# Mutating a nanobody against the MGS-like domain of carbamoyl phosphate synthase

The target is the MGS-like domain of the carbamoyl phosphate synthase large chain from Macrococcus caseolyticus: LQVKDHGTVLITVADKDKAEALGLAKRFHEVGYRIMATSGTAKLLKENDIPVVEVSKIGNEFNLLDVIRDGHVQIVINTMTKGKQIERDGFQIRRDSVDNGVPCLTSLDTARALLEVIESMTFNMNQM

The starting nanobody, numbered sequentially rather than by an antibody scheme, is: QVQLQESGGGLVQAGGSLRLSCAASGSINDIIAQGWYRQAPGKEREFVAGITSTGKTSYADSVKGRFTISRDNDTVYLQMNSLKPEDTAVYYCAALLFPGYGSNSSGRYWGQGTQVTVSS

In silico complex, binder last:
């Protein structure tokens, strides 16, 4: 797992997690990360003036798996919800993330811990 | 701020071919993906073809084998062969890239559209 001081984070989270994810997204943005998100999360970020690229859910058109496969994403945050289709999508996201060397974080607590490391790296650069 | 300009539309008989072009200008660094969508009267806009920053292509099932998307520098092309009346639509070039701070955009930018009409 290699943590970078900038990059793009893909955020696709359950509805119950969106408010906390907004806070994390603001902090990622503040340290220089660009943000991609699926529709509900993207709407929330736009309403809070956070630049975001809305990516489609898995399907035939350009979608979240494509951004992972093409190397546009350095961190994936995907919180799971119950349901057969959601579990299948989550499995695909995790598999493609592993295949492409992208950390896939399935809890916001883990995402926050990673973000704290990134913020520390940014602080150390500014001290130099 | 990216500007997209389509060209190459027109009237063609069934079985014929057209080549659409989409020139991109402005802030085009870090384009994530480009593509073509179409909208027929009374229908919703639908995906036709896409090309990623690494050159990977994808196509709607209805156009596979007949349409080819390609890119040369800042211009994206859609070669449309074996055209059918059901391909009649306004074709829109699209680009996906990060919007500027404070933008209302979802990162997807559109051209004005070019009409393709396929007569029998």
């Amino acid at each position: 797992l290699q943590v970078k001081d900038h990059g793009t984070v893909l955020i696709t989270v359950a509805d119950k997690d969106k408010a906390e994810a907004l806070g994390l997204a603001k902090r990622f943005h503040e340290v220089g990360y660009r943000i991609m998100a699926t529709s509900g999360t993207a709407k929330l970020l736009k309403e809070n003036d956070i630049p975001v690229v809305e990516v489609s859910k898995i399907g035939n058109e350009f979608n979240l798996l494509d951004v992972i496969r093409d190397g546009h994403v350095q961190i994936v945050i995907n919180t799971m919800t119950k349901g057969k289709q959601i579990e299948r999508d989550g499995f695909q996201i995790r598999r493609d993330s592993v295949d492409n060397g992208v950390p896939c974080l399935t809890s916001l607590d883990t995402a926050r811990a990673l973000l704290e490391v990134i913020e520390s790296m940014t602080f150390n650069m500014n001290q130099m | 701020q990216v500007q997209l300009q389509e060209s190459g539309g027109g009237l063609v008989q069934a079985g014929g071919s057209l080549r659409l072009s989409c020139a991109a200008s402005g802030s085009i660094n870090d384009i994530i993906a480009q593509g073509w969508y179409r909208q027929a009267p009374g229908k919703e806009r639908e995906f036709v073809a896409g090309i990623t920053s690494t050159g990977k292509t994808s196509y709607a099932d209805s156009v596979k084998g007949r349409f080819t998307i390609s890119r040369d520098n800042d211009t994206v092309y859609l070669q449309m062969n074996s055209l059918k009346p059901e391909d009649t639509a306004v074709y829109y070039c699209a680009a996906l890239l990060f919007p500027g701070y404070g933008s209302n955009s979802s990162g997807r930018y559109w051209g004005q559209g070019t009409q393709v009409t396929v007569s029998s």

All structures and outcomes here are computed, and none has been confirmed by experiment.

## Round 1: Y101P/G102S

Y101P/G102S, in CDR3, scores level with the starting design, which remains the incumbent. Y101 lies against target H29 and P51, whereas proline only grazes P51. G102 brushes target D49 and P51, and serine makes no lasting contact. The aromatic ring at 101 appears dispensable.

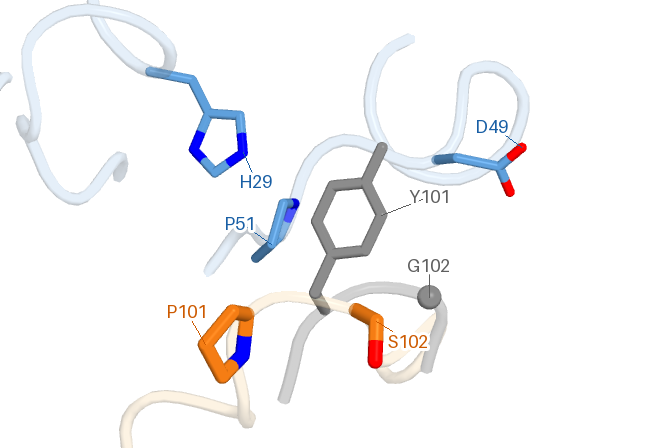
Y101P/G102S near target H29, D49 and P51, with old side chains in gray, new ones in orange and target residues in blue. Only one of the repeated predictions is pictured each time, with dashes for its possible hydrogen bonds; only those that persist from model to model count as bonds in the text.

## Round 2: L96N/S106E

L96N/S106E, also in CDR3, scores far below the incumbent. L96 covers target V53 and F62, while S106 forms a backbone-to-backbone hydrogen bond with target E54. The variant cannot be placed reliably, so its contacts are unknown. A polar amide may suit that hydrophobic patch poorly, and glutamate may be repelled by E54, but the effects cannot be separated.

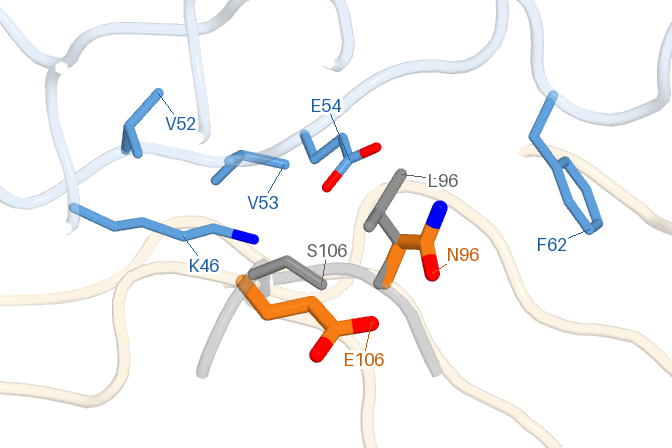
L96N/S106E beside target K46, V53, E54 and F62.

## Round 3: Y101H/S106K

Y101H/S106K is far inferior by the score. Histidine replaces the ring resting on target H29 and P51, and lysine replaces the serine bonded to target E54, but no dependable binding geometry emerges. Since position 101 tolerates proline, suspicion leans toward the long, charged lysine, although histidine could have a cost of its own.

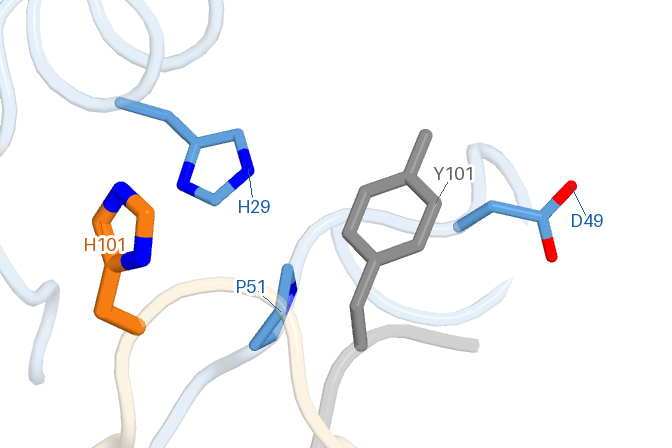
Y101H near target H29, D49 and P51, with the variant superimposed on the earlier pose.

## Round 4: Y101P/S106D

Y101P/S106D leaves the score essentially unchanged and is not kept. Proline again gives up the tyrosine's contacts, and binder P99 loses target V52. D106 trades the backbone bond to target E54 for packing and a salt bridge with target K46, on a helix. Position 106 can therefore accept a short acidic side chain, though the new ion pair brings no net gain here.

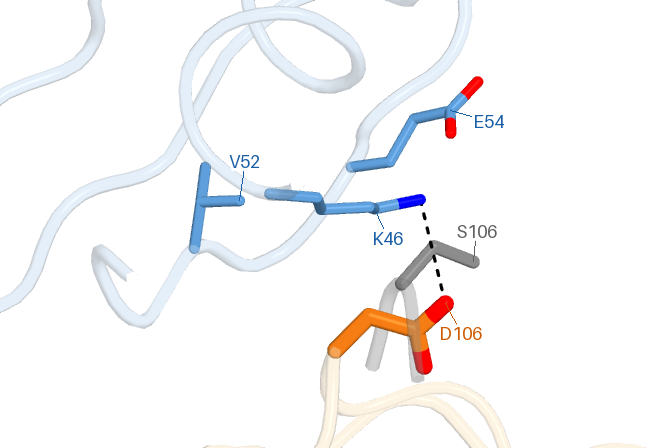
S106D with target K46, V52 and E54.

## Round 5: S58K/Y101V

S58K/Y101V is predicted to stabilize the complex and becomes the incumbent. In CDR2, S58 has no steady partner. Lysine reaches farther, packing against target D66, forming a salt bridge with it and donating a hydrogen bond to the backbone of target E61. V101 makes no persistent contact, so the lysine is the likelier source of the gain.

Neighboring residues adjust. Binder K56 gives up its own salt bridge to D66 and its unfavorable approach to the positive charge of target R69, bonding to the R69 backbone instead. Binder S53 gains a hydrogen bond to target D70, and binder I32 leaves target F62 while gaining a backbone bond to target H72.

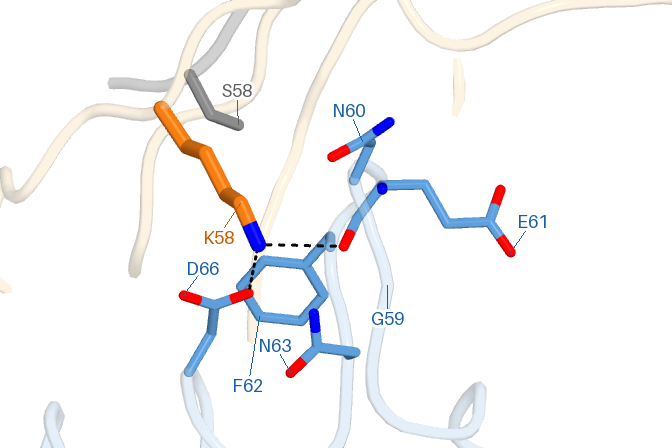
S58K beside target E61, F62 and D66.

## Round 6: T52I/F98T

T52I/F98T scores far below the new incumbent. T52, in CDR2, packs against target F62 and D70 and hydrogen-bonds to D70, which isoleucine's side chain cannot do. F98, in CDR3, spreads across target T8, R34, M36 and V53, a surface formed largely by strands, and threonine is much smaller and branches close to the backbone. The variant's placement is too uncertain to show which change matters.

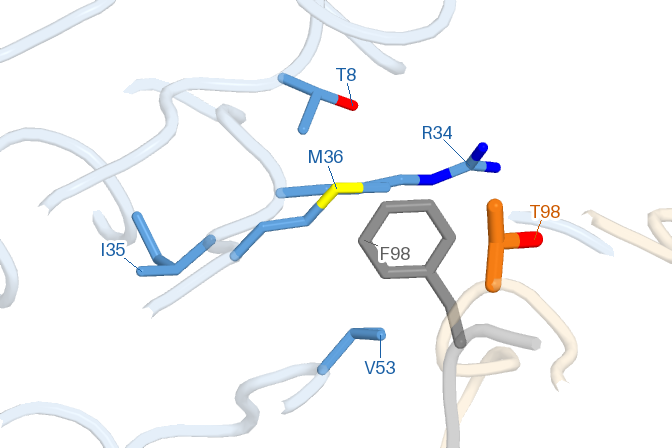
F98T facing target T8, R34, M36 and V53.

## Round 7: L97K/S105G

L97K/S105G is indistinguishable from the incumbent by the score and is set aside. Both CDR3 positions are peripheral. Leucine and lysine at 97 each skim target V53, and glycine at 105 retains serine's faint contact with target V52 but not with K46. Binder I32 loses its bond to target H72, and binder S106 its packing on K46, at no evident cost.

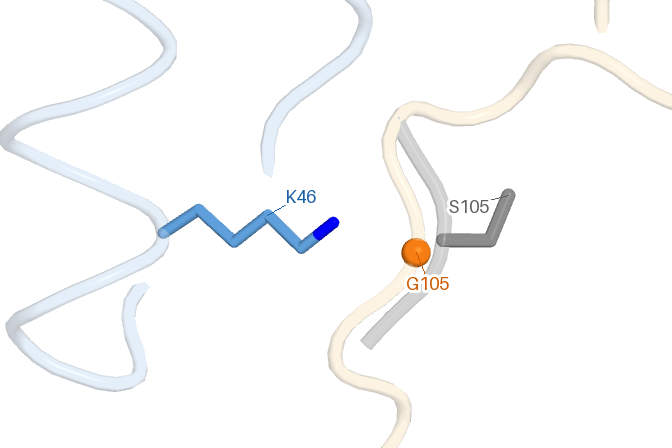
S105G near target K46.

## Round 8: K58P/L97A

K58P/L97A is predicted to destabilize the complex. Proline loses all of the lysine's interactions with target E61 and D66, and the backbone bonds linking binder K56 to target R69 and binder I32 to target H72 also disappear. I32 regains target F62. Alanine at 97 grazes target V53 much as leucine does, so the loss more plausibly comes from position 58.

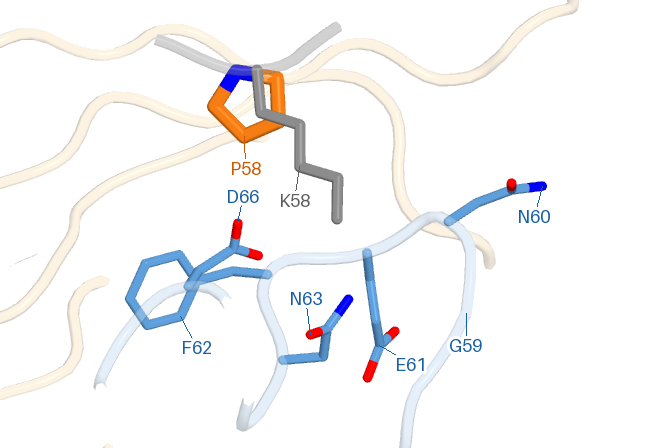
K58P beside target E61, F62 and D66.

## Round 9: A33F/K58Y

A33F/K58Y is inferior by the score. In CDR1, phenylalanine contacts target F62, as alanine does. Y58 lies along target N60, E61, F62 and D66 and hydrogen-bonds to D66, but cannot form a salt bridge.

The nanobody also shifts. Binder D30 loses its salt bridge to target R34, I32 exchanges target M36 and V53 for F62, and K56 again approaches the like charge of target R69. A new backbone bond from binder P99 to R34 does not compensate. Broad contact at 58 may be no substitute for charge, although either ring could drive the shift.

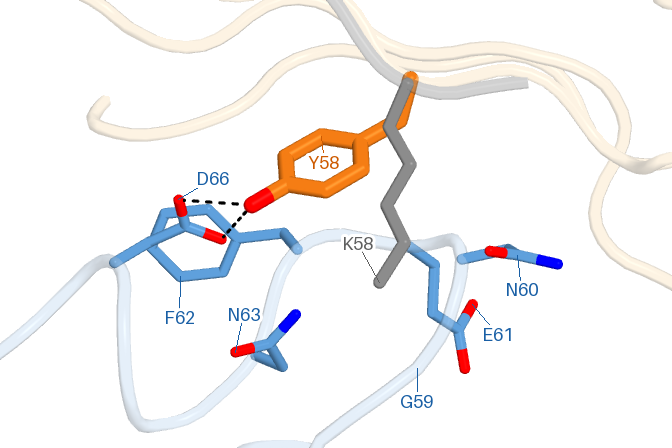
K58Y near target N60, E61, F62 and D66, with the old binder superimposed on the new pose.

## Round 10: I32L/R108D

I32L/R108D scores far lower than the incumbent and yields no trustworthy pose. I32, in CDR1, sits against target M36, V53 and H72, and leucine preserves its size and hydrophobicity. R108, in CDR3, only brushes target E54 and S56, but aspartate reverses the charge beside that glutamate. Repulsion is a possible explanation, which this pair alone cannot establish.

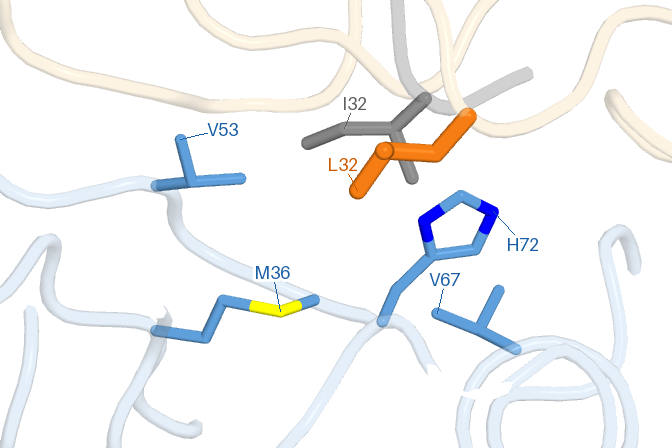
I32L among target M36, V53, V67 and H72.

## Round 11: K56T/F98L

K56T/F98L ties with the incumbent and is not adopted. Threonine loses the lysine's bond to the target R69 backbone. L98 keeps target M36 and V53 but no longer covers T8 or R34. Binder D30 loses its salt bridge, and I32 moves from M36 and V53 to target F62, while K58 adds packing on target N60 and F62. Neither the lysine at 56 nor an aromatic ring at 98 seems essential.

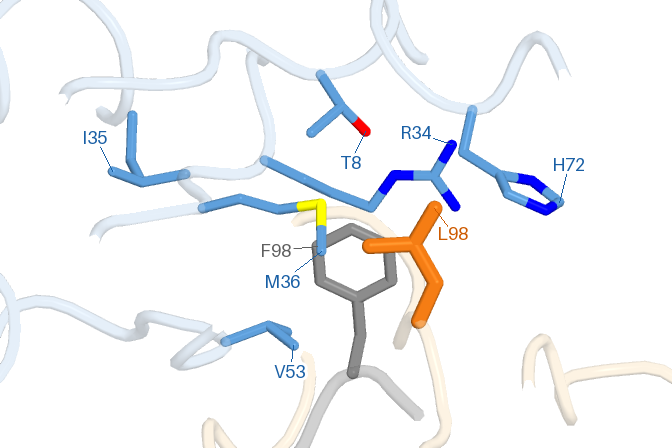
F98L facing target T8, R34, M36 and V53.

## Round 12: D30N/L96V

D30N/L96V is predicted to destabilize the complex severely. In CDR1, the neutral N30 replaces a salt bridge to target R34 with a glancing contact. The shorter V96 loses target F62 and hardly reaches V53. Hydrogen bonds from binder I32, S53 and K56 also vanish, though I32 picks up F62. Because round 11 loses the D30 salt bridge without a net penalty, weaker packing at 96 is the stronger suspect, consistent with round 2.

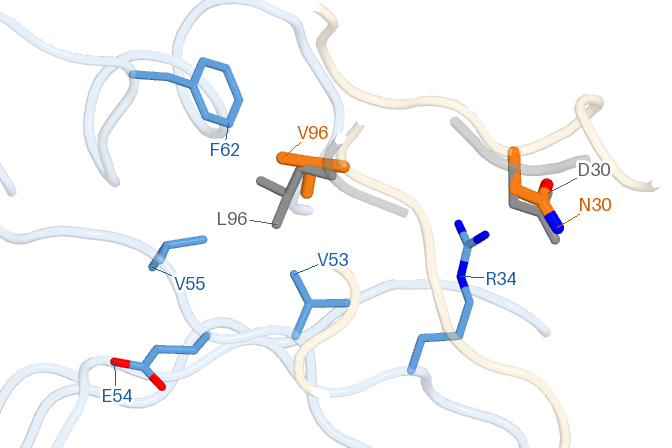
D30N/L96V with target R34, V53 and F62.

## Round 13: K56T/F98W

K56T/F98W scores on a par with the incumbent, which stays. T56 again lacks the bond to target R69 and just brushes target D70. Tryptophan retains the phenylalanine's contacts and adds target I35. Binder N104 gains a backbone bond to target K46, while I32 loses its bond to target H72. With K56T present, leucine and tryptophan fare alike, suggesting that extra bulk at 98 offers little.

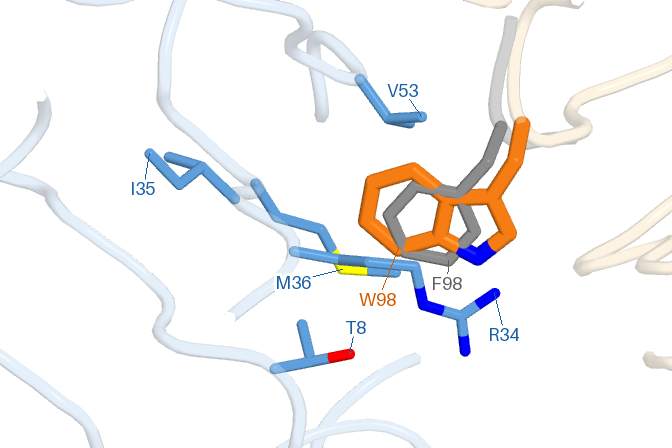
F98W against target T8, R34, I35, M36 and V53.

## Round 14: I32L/F98N

I32L/F98N is superior by the score and takes over as the incumbent. Asparagine gives up the ring's contact with target V53 but still packs on R34 and M36, and it adds a hydrogen bond to target T8 and a backbone bond to R34. A small amide plausibly suits a surface that offers polar partners beside a methionine.

L32 keeps target M36 and H72 and exchanges V53 for F62, without the backbone bond to H72. Binder K58 gains packing on F62 and V101 reaches target G32, while T52 and S53 lose their bonds to target D70. Neither mutation can claim the gain alone, but leucine is evidently acceptable here, which points further toward R108D as the problem in round 10.

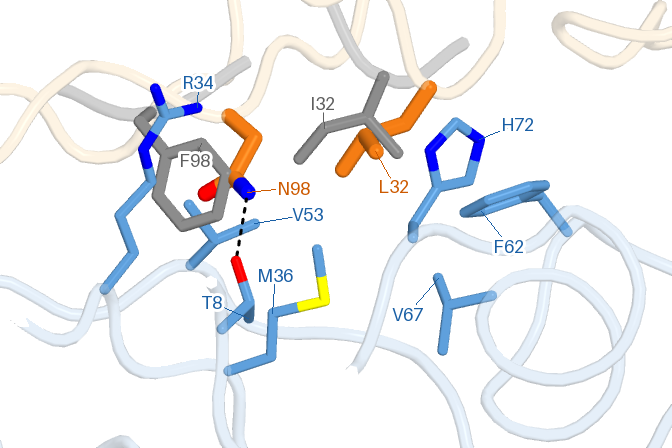
I32L/F98N with target T8, R34, M36, F62 and H72.

## Round 15: L97I/N98L

L97I/N98L scores below the incumbent. L98 preserves packing on target R34 and M36 but loses both hydrogen bonds, and binder V101 leaves target G32. I97 remains marginal beside target V53. Since leucine and asparagine cover similar ground at 98, the comparison suggests that asparagine's value lies in its polar interactions.

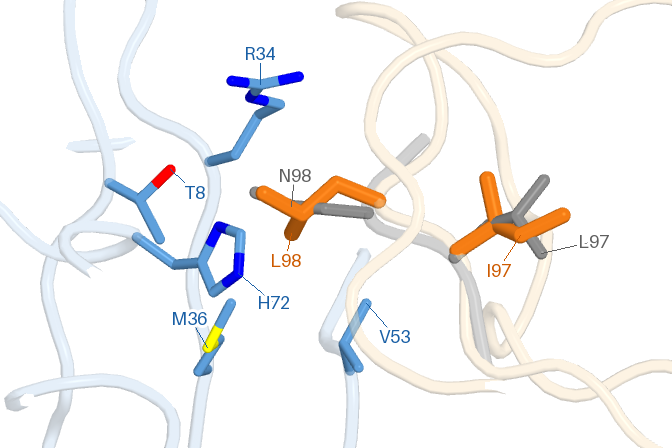
L97I/N98L near target T8, R34, M36 and V53.

## Round 16: Y59N/N98V

Y59N/N98V is far inferior by the score, and its position on the target is unresolved. Y59, in CDR2, has only slight contact with target N60. Valine removes the amide that bonds to target T8 and, like threonine in round 6, branches at the beta carbon. That shape may fit position 98 poorly, but both cases include a second mutation, and Y59 could support the nanobody's own structure.

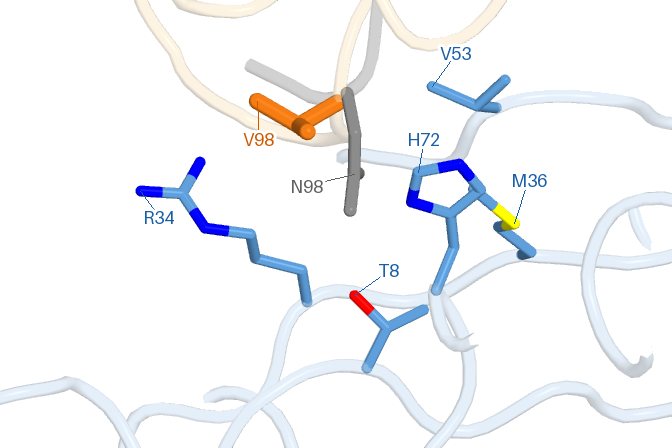
N98V facing target T8, R34 and M36.

## Round 17: A33F/S106D

A33F/S106D scores above the incumbent and is kept. F33 contacts target F62, as alanine does, and its larger ring may pack more fully. D106 retains serine's light contact with target V52 and V53 and comes near target K46, though without the salt bridge seen in round 4. The contacts do not clearly explain the gain. Both mutations appear earlier in pairs that bring no improvement, so their effects may depend on the surrounding residues.

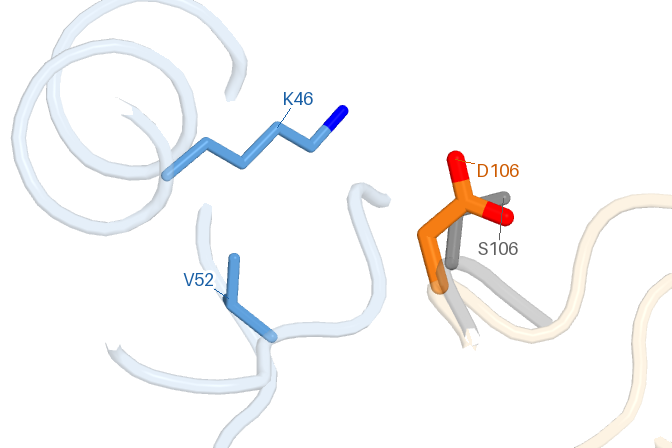
S106D near target K46 and V52.

## The resulting design

The best design carries I32L/A33F/S58K/F98N/Y101V/S106D and scores far above the start, with a confidently predicted interface: QVQLQESGGGLVQAGGSLRLSCAASGSINDILFQGWYRQAPGKEREFVAGITSTGKTKYADSVKGRFTISRDNDTVYLQMNSLKPEDTAVYYCAALLNPGVGSNSDGRYWGQGTQVTVSS

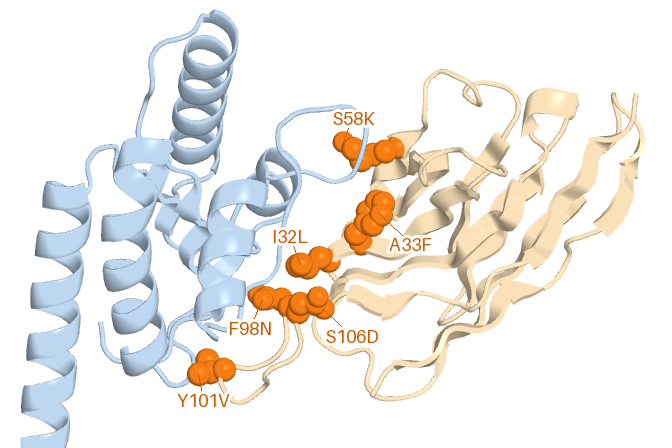
The whole final complex, with the target in pale blue, the binder in pale orange and side chains that differ from the start as orange spheres.

## What the target favors

The predictions favor hydrophobic cover over target M36, V53 and F62. Binder L32, F33 and L96 provide it, with T52 also resting on F62. Both variants with a shorter or polar residue at 96 score much lower, although each carries another mutation.

Around this patch, the predictions favor well-placed polar groups. A lysine at binder 58 pairs with target D66, and an asparagine at 98 hydrogen-bonds to target T8 and R34. Binder D30 forms a salt bridge with R34, S53 and T54 bond to target H72 and D70 respectively, and framework Y37 and F47 engage target E61. Binder R108 bonds to the backbone of target E54.

Binder positions 56, 97, 101 and 105 appear more permissive, and 106 accepts aspartate. On the evidence of paired mutations, the predictions argue against removing the positive charge at 58, reversing it at 108, placing beta-branched residues at 98 or putting long charged side chains at 106.